# Editing a minibinder against a TolB family protein

The target is a TolB family protein from Nocardiaceae.

Target sequence: MSFDDGYGQIFVMNEDGTGLRQVTPTVTGEMSDTRYANYASISPDGSSIAYTRNGRFIESVDLESGDSRTLYEGGYQPTFSPDGSTIAFTSPYGISAMKVDGSEVRLLAREESAFGATFTPDGTQVVFNIGGYIVAVPAAGGESRVVLRDHFWNADPVFTPDGSTVVFSSNRGGNNGSELYSMSATGGPITALTDTYAVHPQVNAGGSRIIYNRATTRTGELVTDIVNYERSELATMNLDGTDQVRLIPQSITAQDASFGGGRP

Starting minibinder: MPLPPNARLVRRFVFEDRDGELLVVGIYRDKETGKLYVVFVYVADPDRWAVYELAKNAHVVGAMMTPDEDVKVITSSGEVYTLKR

Predicted structure:
């Protein structure tokens, strides 16, 4: 799986937190370093990572060779399709898709405030956030539809591998917070998964665990709101929100995880 | 830049425009009051900056580039902060 540290570096590790290594250069200059990398997505076969450089370039790195290349200029927040053939991404004009070699770029949804794209497990839809509601568009192109809209902010949609459940972040718990929630992919009751700050969920290939970002104080206490936020860390839990555990050492800031190499 | 002396960086975004100029966006938290600040600064021209104080309840949900290559920061309450290119 991949993640970034919030300081411009991309890392990989195994789902159990072992095998941690850095795969993009260390950012050494705060303001002048042109190698700032974030928003990593690992390919379904685990062979490469697509990521954002400087909020403008989509790049890829080959995990065996360490070689990188630019795929596209004018996009960010890349995500692989489940079959690994397509990348969806954000641009200034909305949500777009391209082949993994950077060719055949097309606009899927014209929305200047759209972001946070992910594919449904069957690869037929791209799901993203607009203005605090969750929207889907056919990956082949077509009309968008609302997945979730209410008076709360709703973002970070991901599906279980069987496509039956959506996990998402929302401010519906109040207190300047964000927590994780689930609902049926066909709609219905919304269930709280966390009662502390949590964002950016992903589901592992087996559909058994959610990996997510949570926030702590400097000394590692979980927080409920952004005001007490000192650190971001990766954690895992069951699909029902039980068994919440830290995934990597507290000394490493980590965010925006992506699974690969074991997807069904 | 008018930041409290105890402000700490919480999150950073980096954007490169079509001319290769870097804009850094920093989200800072005043450790004493808990107030959040959004700071925009151009790397090559540090006199081009903006600082905004967020409401205590605001949550930064993201930053993105517009078609005009301005950068905007969006909060969970729908507020938008920008520094024009």
């Amino acid at each position: 799986m991949s993640f970034d540290d919030g300081y411009g570096q991309i890392f990989v590790m195994n789902e159990d937190g072992t095998g941690l290594r850095q795969v993009t250069p260390t950012v050494t200059g705060e303001m002048s370093d042109t190698r700032y990398a974030n928003y990593a997505s690992i390919s379904p076969d685990g062979s490469s990572i697509a990521y954002t450089r400087n909020g403008r370039f989509i790049e890829s790195v080959d995990l065996e060779s360490g070689d990188s290349r630019t795929l596209y200029e004018g996009g960010y927040q890349p995500t692989f399709s489940p079959d690994g053939s397509t990348i969806a991404f954000t641009s200034p004009y909305g949500i777009s898709a391209m082949k993994v070699d950077g060719s055949e770029v097309r606009l899927l949804a014209r929305e200047e405030s759209a972001f946070g794209a992910t594919f449904t497990p069957d690869g037929t839809q791209v799901v993203f956030n607009i203005g605090g509601y969750i929207v889907a568009v056919p990956a082949a192109g077509g009309e968008s539809r609302v997945v979730l809209r209410d008076h709360f902010w709703n973002a970070d949609p991901v599906f279980t591998p069987d496509g039956s459940t959506v996990v998402f972040s929302s401010n519906r718990g109040g207190n300047n917070g964000s927590e994780l929630y689930s609902m049926s992919a066909t709609g219905g009751p919304i269930t709280a998964l966390t009662d502390t700050y949590a964002v950016h969920p992903q589901v592992n290939a087996g559909g058994s665990r959610i990996i997510y970002n949570r926030a702590t104080t400097r000394t590692g206490e979980l927080v409920t709101d952004i005001v007490n936020y000192e650190r971001s860390e990766l954690a895992t839990m069951n699909l029902d929100g039980t068994d919440q555990v830290r995934l990597i050492p507290q000394s490493i800031t980590a965010q925006d995880a992506s699974f690969g190499g074991g997807r069904p | 830049m008018p930041l409290p002396p105890n402000a700490r960086l919480v999150r950073r975004f980096v954007f490169e425009d079509r001319d290769g100029e870097l804009l850094v966006v920093g989200i800072y938290r005043d450790k004493e009051t808990g107030k959040l600040y959004v700071v925009f600064v151009y790397v090559a021209d540090p006199d081009r900056w903006a600082v905004y104080e967020l409401a205590k309840n605001a949550h930064v949900v993201g930053a993105m580039m517009t078609p005009d290559e301005d950068v905007k920061v969006i909060t969970s309450s729908g507020e938008v902060y920008t520094l024009k290119r």

Every structure and outcome here is a computed prediction, with no experiment behind it.

## Step 1: R11I and L22I

After R11I and L22I, how well does this binder bind?

Prediction: Probably about as well as the starting design, which remains the reference.

Binder R11, on the first strand, only grazes target Y39 and H200, and isoleucine makes no lasting contact there. On the second strand, L22 rests against target N54, while I22 just brushes N54 and M31. These light contacts seem to matter little.

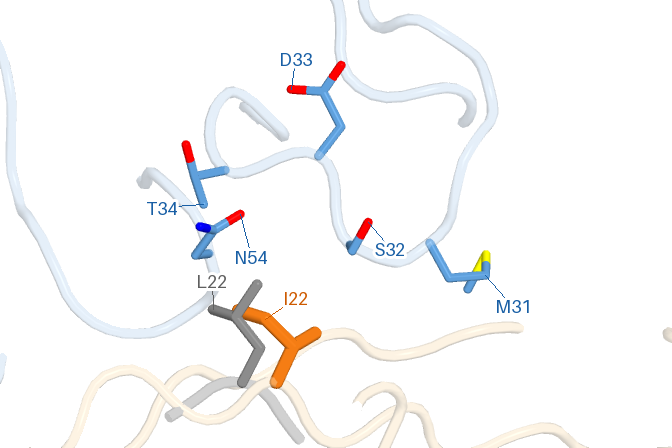
L22I beside target M31, T34 and N54, with the old side chain in gray, the new one in orange and target residues in blue. Here and below, any dashes link polar atoms that lie close in one sampled model; the text follows the consensus of the predictions, so the two can differ.

## Step 2: E16P

Is binding to the target preserved in the E16P variant?

Prediction: No, it's sharply reduced, and the edit is dropped.

Binder E16, on the first strand, pairs its backbone with that of target N54. It also makes further hydrogen bonds to N54 and R56 and lies against R56 and F57. With proline, no reliable bound structure emerges. Proline lacks a backbone NH and fits poorly in strands, so it probably disrupts this pairing.

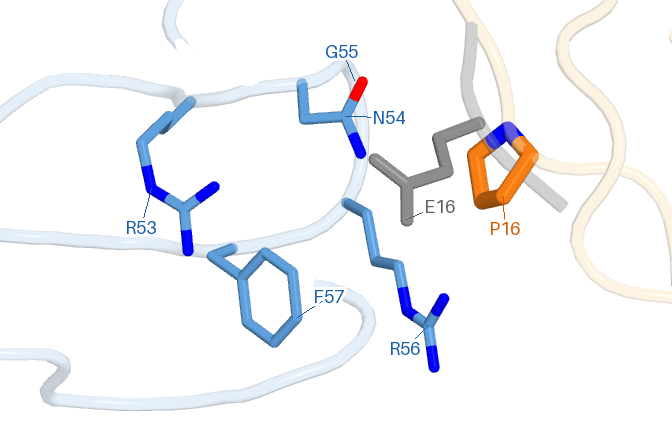
E16P with target N54, R56 and F57.

## Step 3: H59Y

Would H59Y make this binder worse at binding the target, or better?

Prediction: Neither, so H59 stays.

This binder loop residue leans on target I226. Tyrosine keeps that contact and also reaches G177 and S178, but the extra reach brings no clear benefit. Either ring appears to serve.

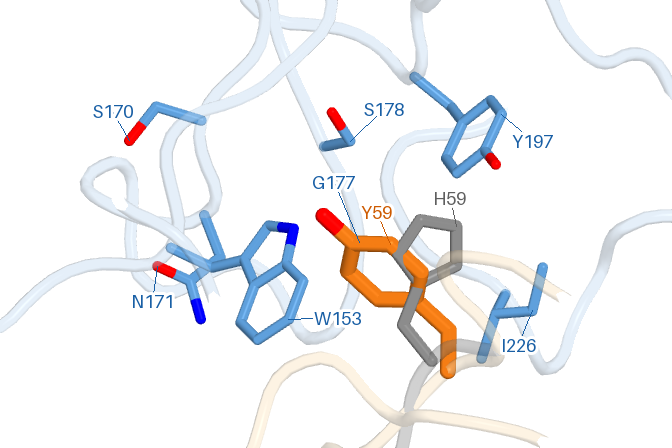
H59Y with target G177, S178 and I226.

## Step 4: V14Y

Is V14Y an improvement over the reference for binding the target?

Prediction: No, it's on par, and the reference stands.

Binder V14, on the first strand, touches target Y36 and N54 and shares a backbone hydrogen bond with G55. Tyrosine gives up N54 but keeps the rest, while a few packing contacts fade elsewhere. The backbone bond, available to both residues, may matter more than side-chain size.

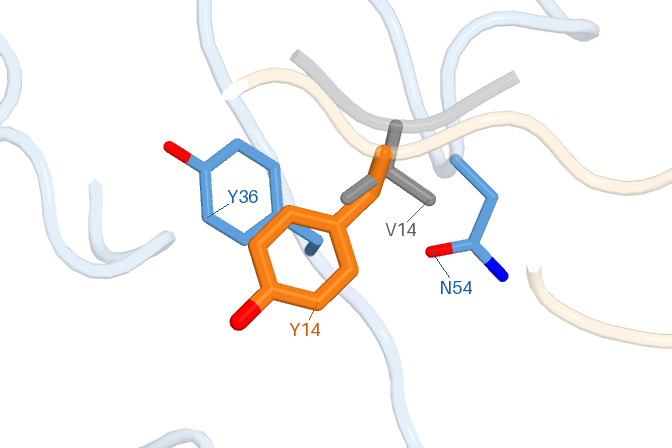
V14Y with target Y36 and N54.

## Step 5: K72R

Relative to the reference, would K72R be expected to raise or lower binding?

Prediction: Raise it, most likely. This variant becomes the reference.

On the binder's sixth strand, K72 hydrogen-bonds to target S113. Arginine instead bonds to the backbones of P92 and E112, lies along E112 and forms a salt bridge with it. The charge is unchanged, so the gain plausibly comes from arginine's broad guanidinium group, which can engage backbone oxygens and a carboxylate at once.

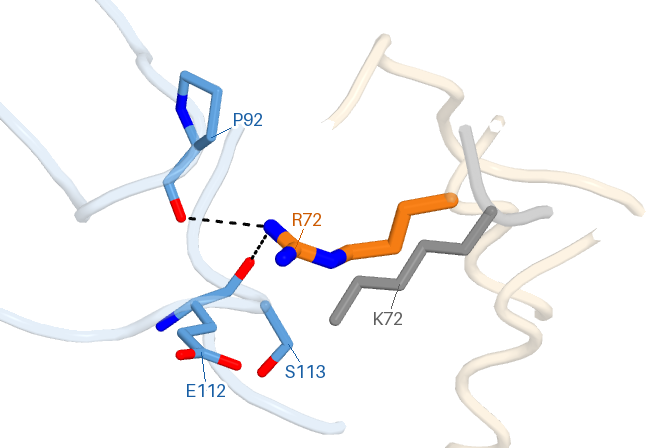
K72R with target P92, E112 and S113.

## Step 6: V61A

After V61A, how well does this binder bind?

Prediction: Probably less well than before, so the edit is set aside.

Binder V61, on the fifth strand, sits against target F115 and W153. Alanine retains only W153, and the binder shifts, losing hydrogen bonds from its N57 to target N176 and from its R72 to target P92. In this design, valine's bulk may help hold the binder in position.

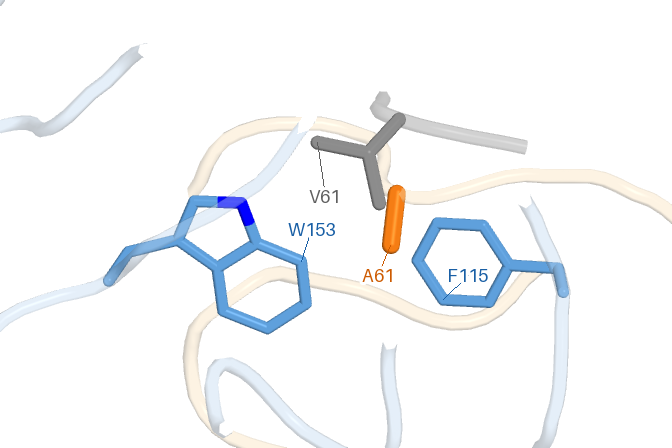
V61A with target F115 and W153.

## Step 7: G62F

Is binding to the target preserved in the G62F variant?

Prediction: Preserved and greatly improved. G62F joins K72R in the reference.

Binder G62, also on the fifth strand, has no side chain and no stable contact with the target. Phenylalanine nestles among target Y39, Y76, Q77, T90 and F115. It appears to fill a vacant, largely aromatic pocket, where burying a nonpolar ring would easily outweigh the hydrogen bond lost between binder N57 and target N176.

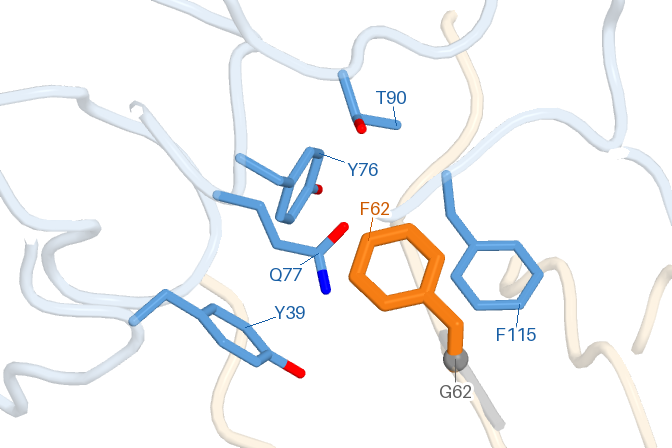
G62F with target Y39, Y76, Q77, T90 and F115.

## Step 8: V61A and T75V

Would V61A together with T75V make this binder worse or better?

Prediction: Better. Both edits carry forward.

This time binder A61 reaches both target F115 and W153, as valine does. Position 75, on the sixth strand, only skims W153 as either threonine or valine. Nearby, binder I74 gains contact with W153, though salt bridges to target E230 and R56 disappear elsewhere.

Why does the outcome differ from step 6? Perhaps F62 now anchors the strand, or valine's liking for strands helps at 75. The contacts don't settle it, and neither edit can take the credit alone.

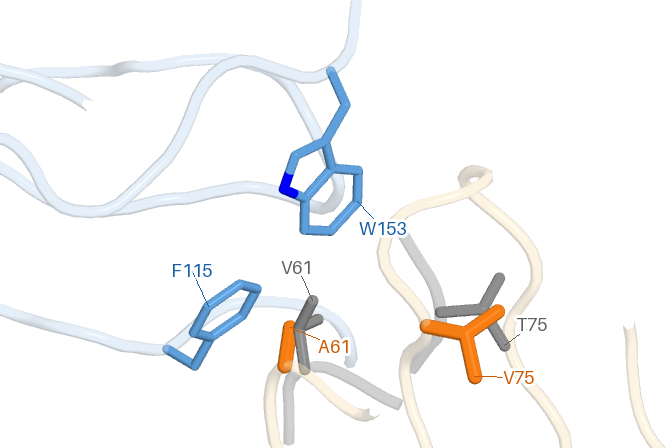
V61A and T75V with target F115 and W153.

## Step 9: G34L and R72V

Is the variant with G34L and R72V an improvement over the reference?

Prediction: No, it's a step backward, and neither edit is kept.

On the binder's third strand, L34 turns glycine's faint contact with target V227 into real packing. V72, however, loses all of arginine's interactions with target P92 and E112. Given step 5, that loss is the likelier cause, although replacing a glycine could also strain the fold.

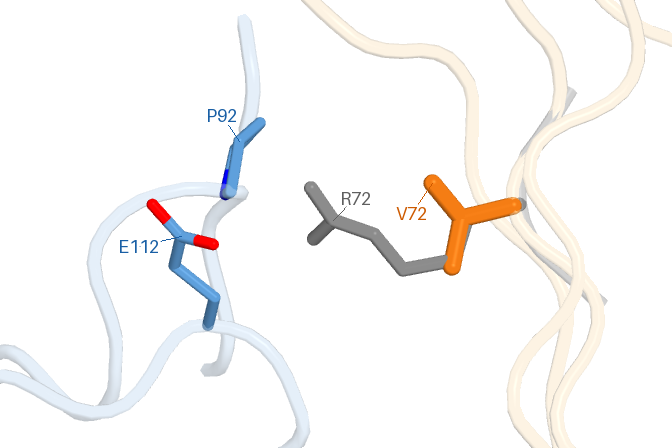
R72V with target P92 and E112.

## Step 10: R11E

Would R11E be expected to raise or lower binding?

Prediction: Neither; it would likely leave binding unchanged. R11 stays.

In the current reference, binder R11 hydrogen-bonds to target Y39. Glutamate reverses the charge and holds no contact, which suggests that this bond is dispensable and fits the tolerance seen in step 1.

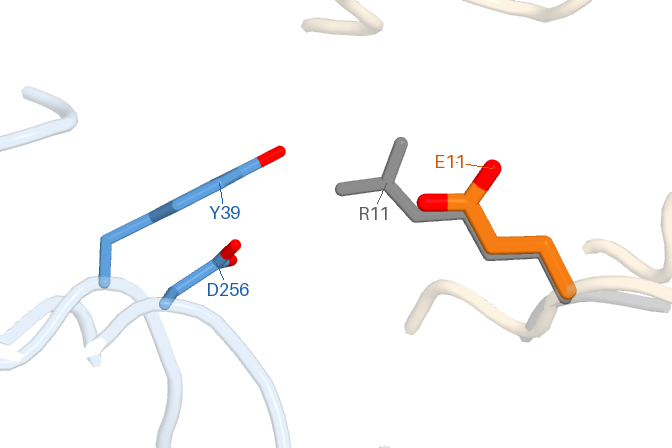
R11E with target Y39 and D256.

## Step 11: F13I

After F13I, how well does this binder bind?

Prediction: Probably about as well as before, and the reference is unchanged.

Binder F13, on the first strand, makes only glancing contact with target Y39, and isoleucine loses even that. Unlike F62, this ring seems to have little interface role.

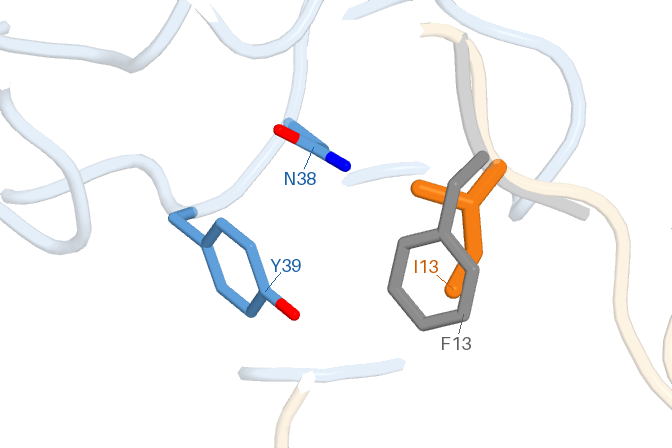
F13I with target N38 and Y39.

## Step 12: L22F

Is binding to the target preserved in the L22F variant?

Prediction: Yes, essentially preserved. The reference keeps L22.

Binder L22 now rests on target T34, whereas phenylalanine settles against N54. One contact replaces another. Together with step 1, this suggests that position 22 accepts several hydrophobic shapes.

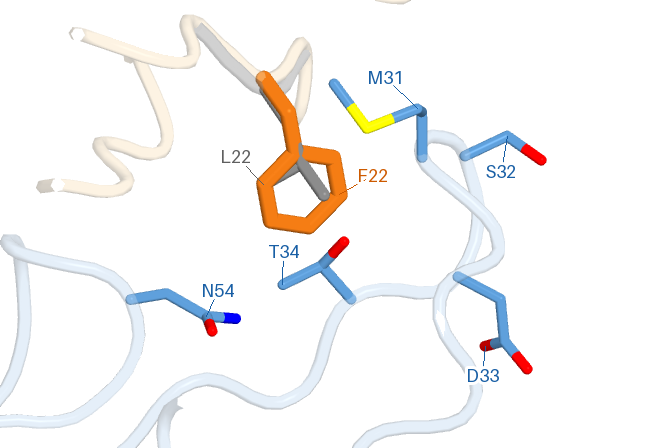
L22F with target T34 and N54.

## Step 13: V10A and R29D

Would V10A together with R29D make this binder worse or better?

Prediction: Worse, so both are discarded.

Binder V10, on the first strand, brushes target Y229, and R29, on the second, lies against target I226. Both shorter replacements lose touch. Aspartate also puts a negative charge in the neighborhood of target E230, and both new residues favor strands less. Any of these effects could contribute.

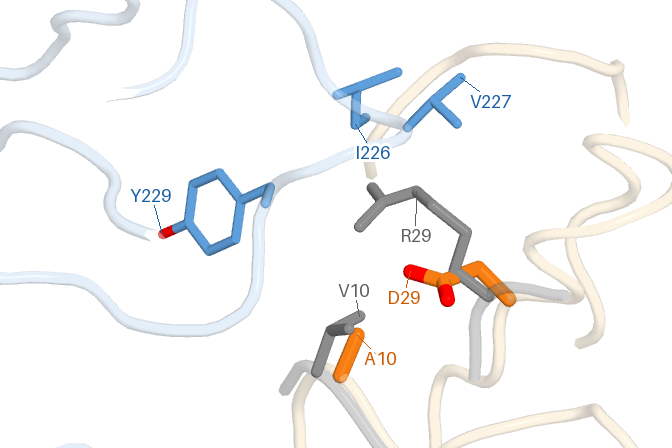
R29D and V10A with target I226, V227 and Y229.

## Step 14: V43A and F62Q

Is the variant with V43A and F62Q an improvement over the reference?

Prediction: No, it's a big step backward, and the reference holds.

Binder loop residue 43 touches target M31 as either valine or alanine. Q62 hydrogen-bonds to target Q77 and still meets F115, but loses Y39, Y76 and T90. V43A may contribute, yet step 7 points to the missing ring: a flexible polar side chain seems a poor substitute in this pocket.

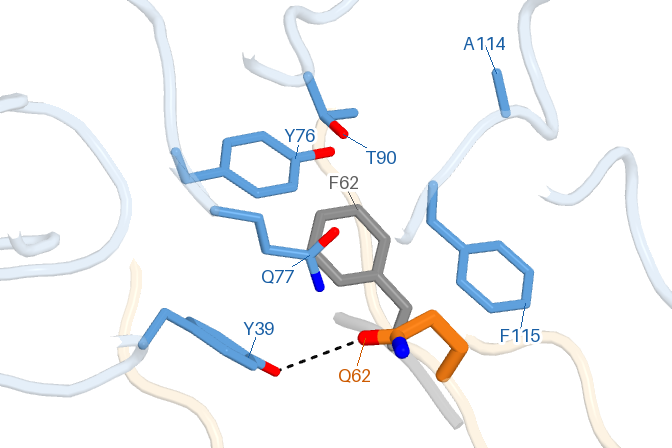
F62Q with target Y39, Y76, Q77, T90 and F115.

## The final design

The best design comes from step 8 and carries V61A, G62F, K72R and T75V. Its modelled interface is confident, and it is predicted to bind far better than the start.

Final sequence: MPLPPNARLVRRFVFEDRDGELLVVGIYRDKETGKLYVVFVYVADPDRWAVYELAKNAHVAFAMMTPDEDVRVIVSSGEVYTLKR

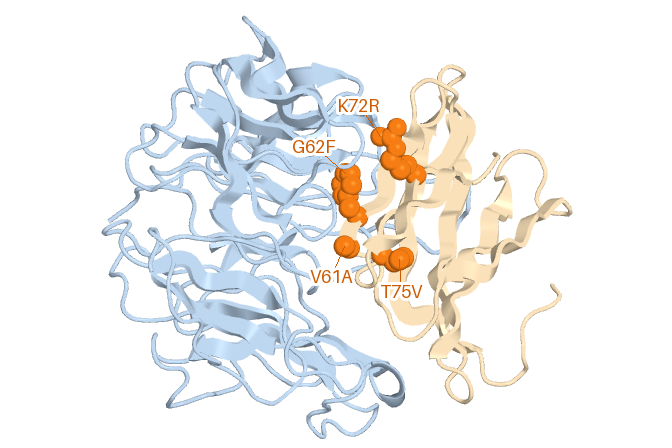
The final complex, with the target in pale blue, the binder in pale orange and side chains that differ from the start as orange spheres.

## What this target wants

The predictions favor phenylalanine at binder position 62, filling the pocket of target Y39, Y76, Q77, T90 and F115, and arginine at 72, engaging target E112 and the nearby backbone. They also favor a first strand whose positions 14 and 16 can pair with the backbone of target G55 and N54.

Small hydrophobic residues at binder 61 suit target F115 and W153, though alanine is favored only alongside F62 and V75. Binder positions 11, 13, 22 and 59, and the side chain at 14, tolerate the substitutions tried, without predicted gain.

The clearest things to avoid are proline at binder 16 and an empty pocket at 62. Paired edits also argue, less directly, against glutamine at 62, valine at 72, and shortening V10 and R29 together.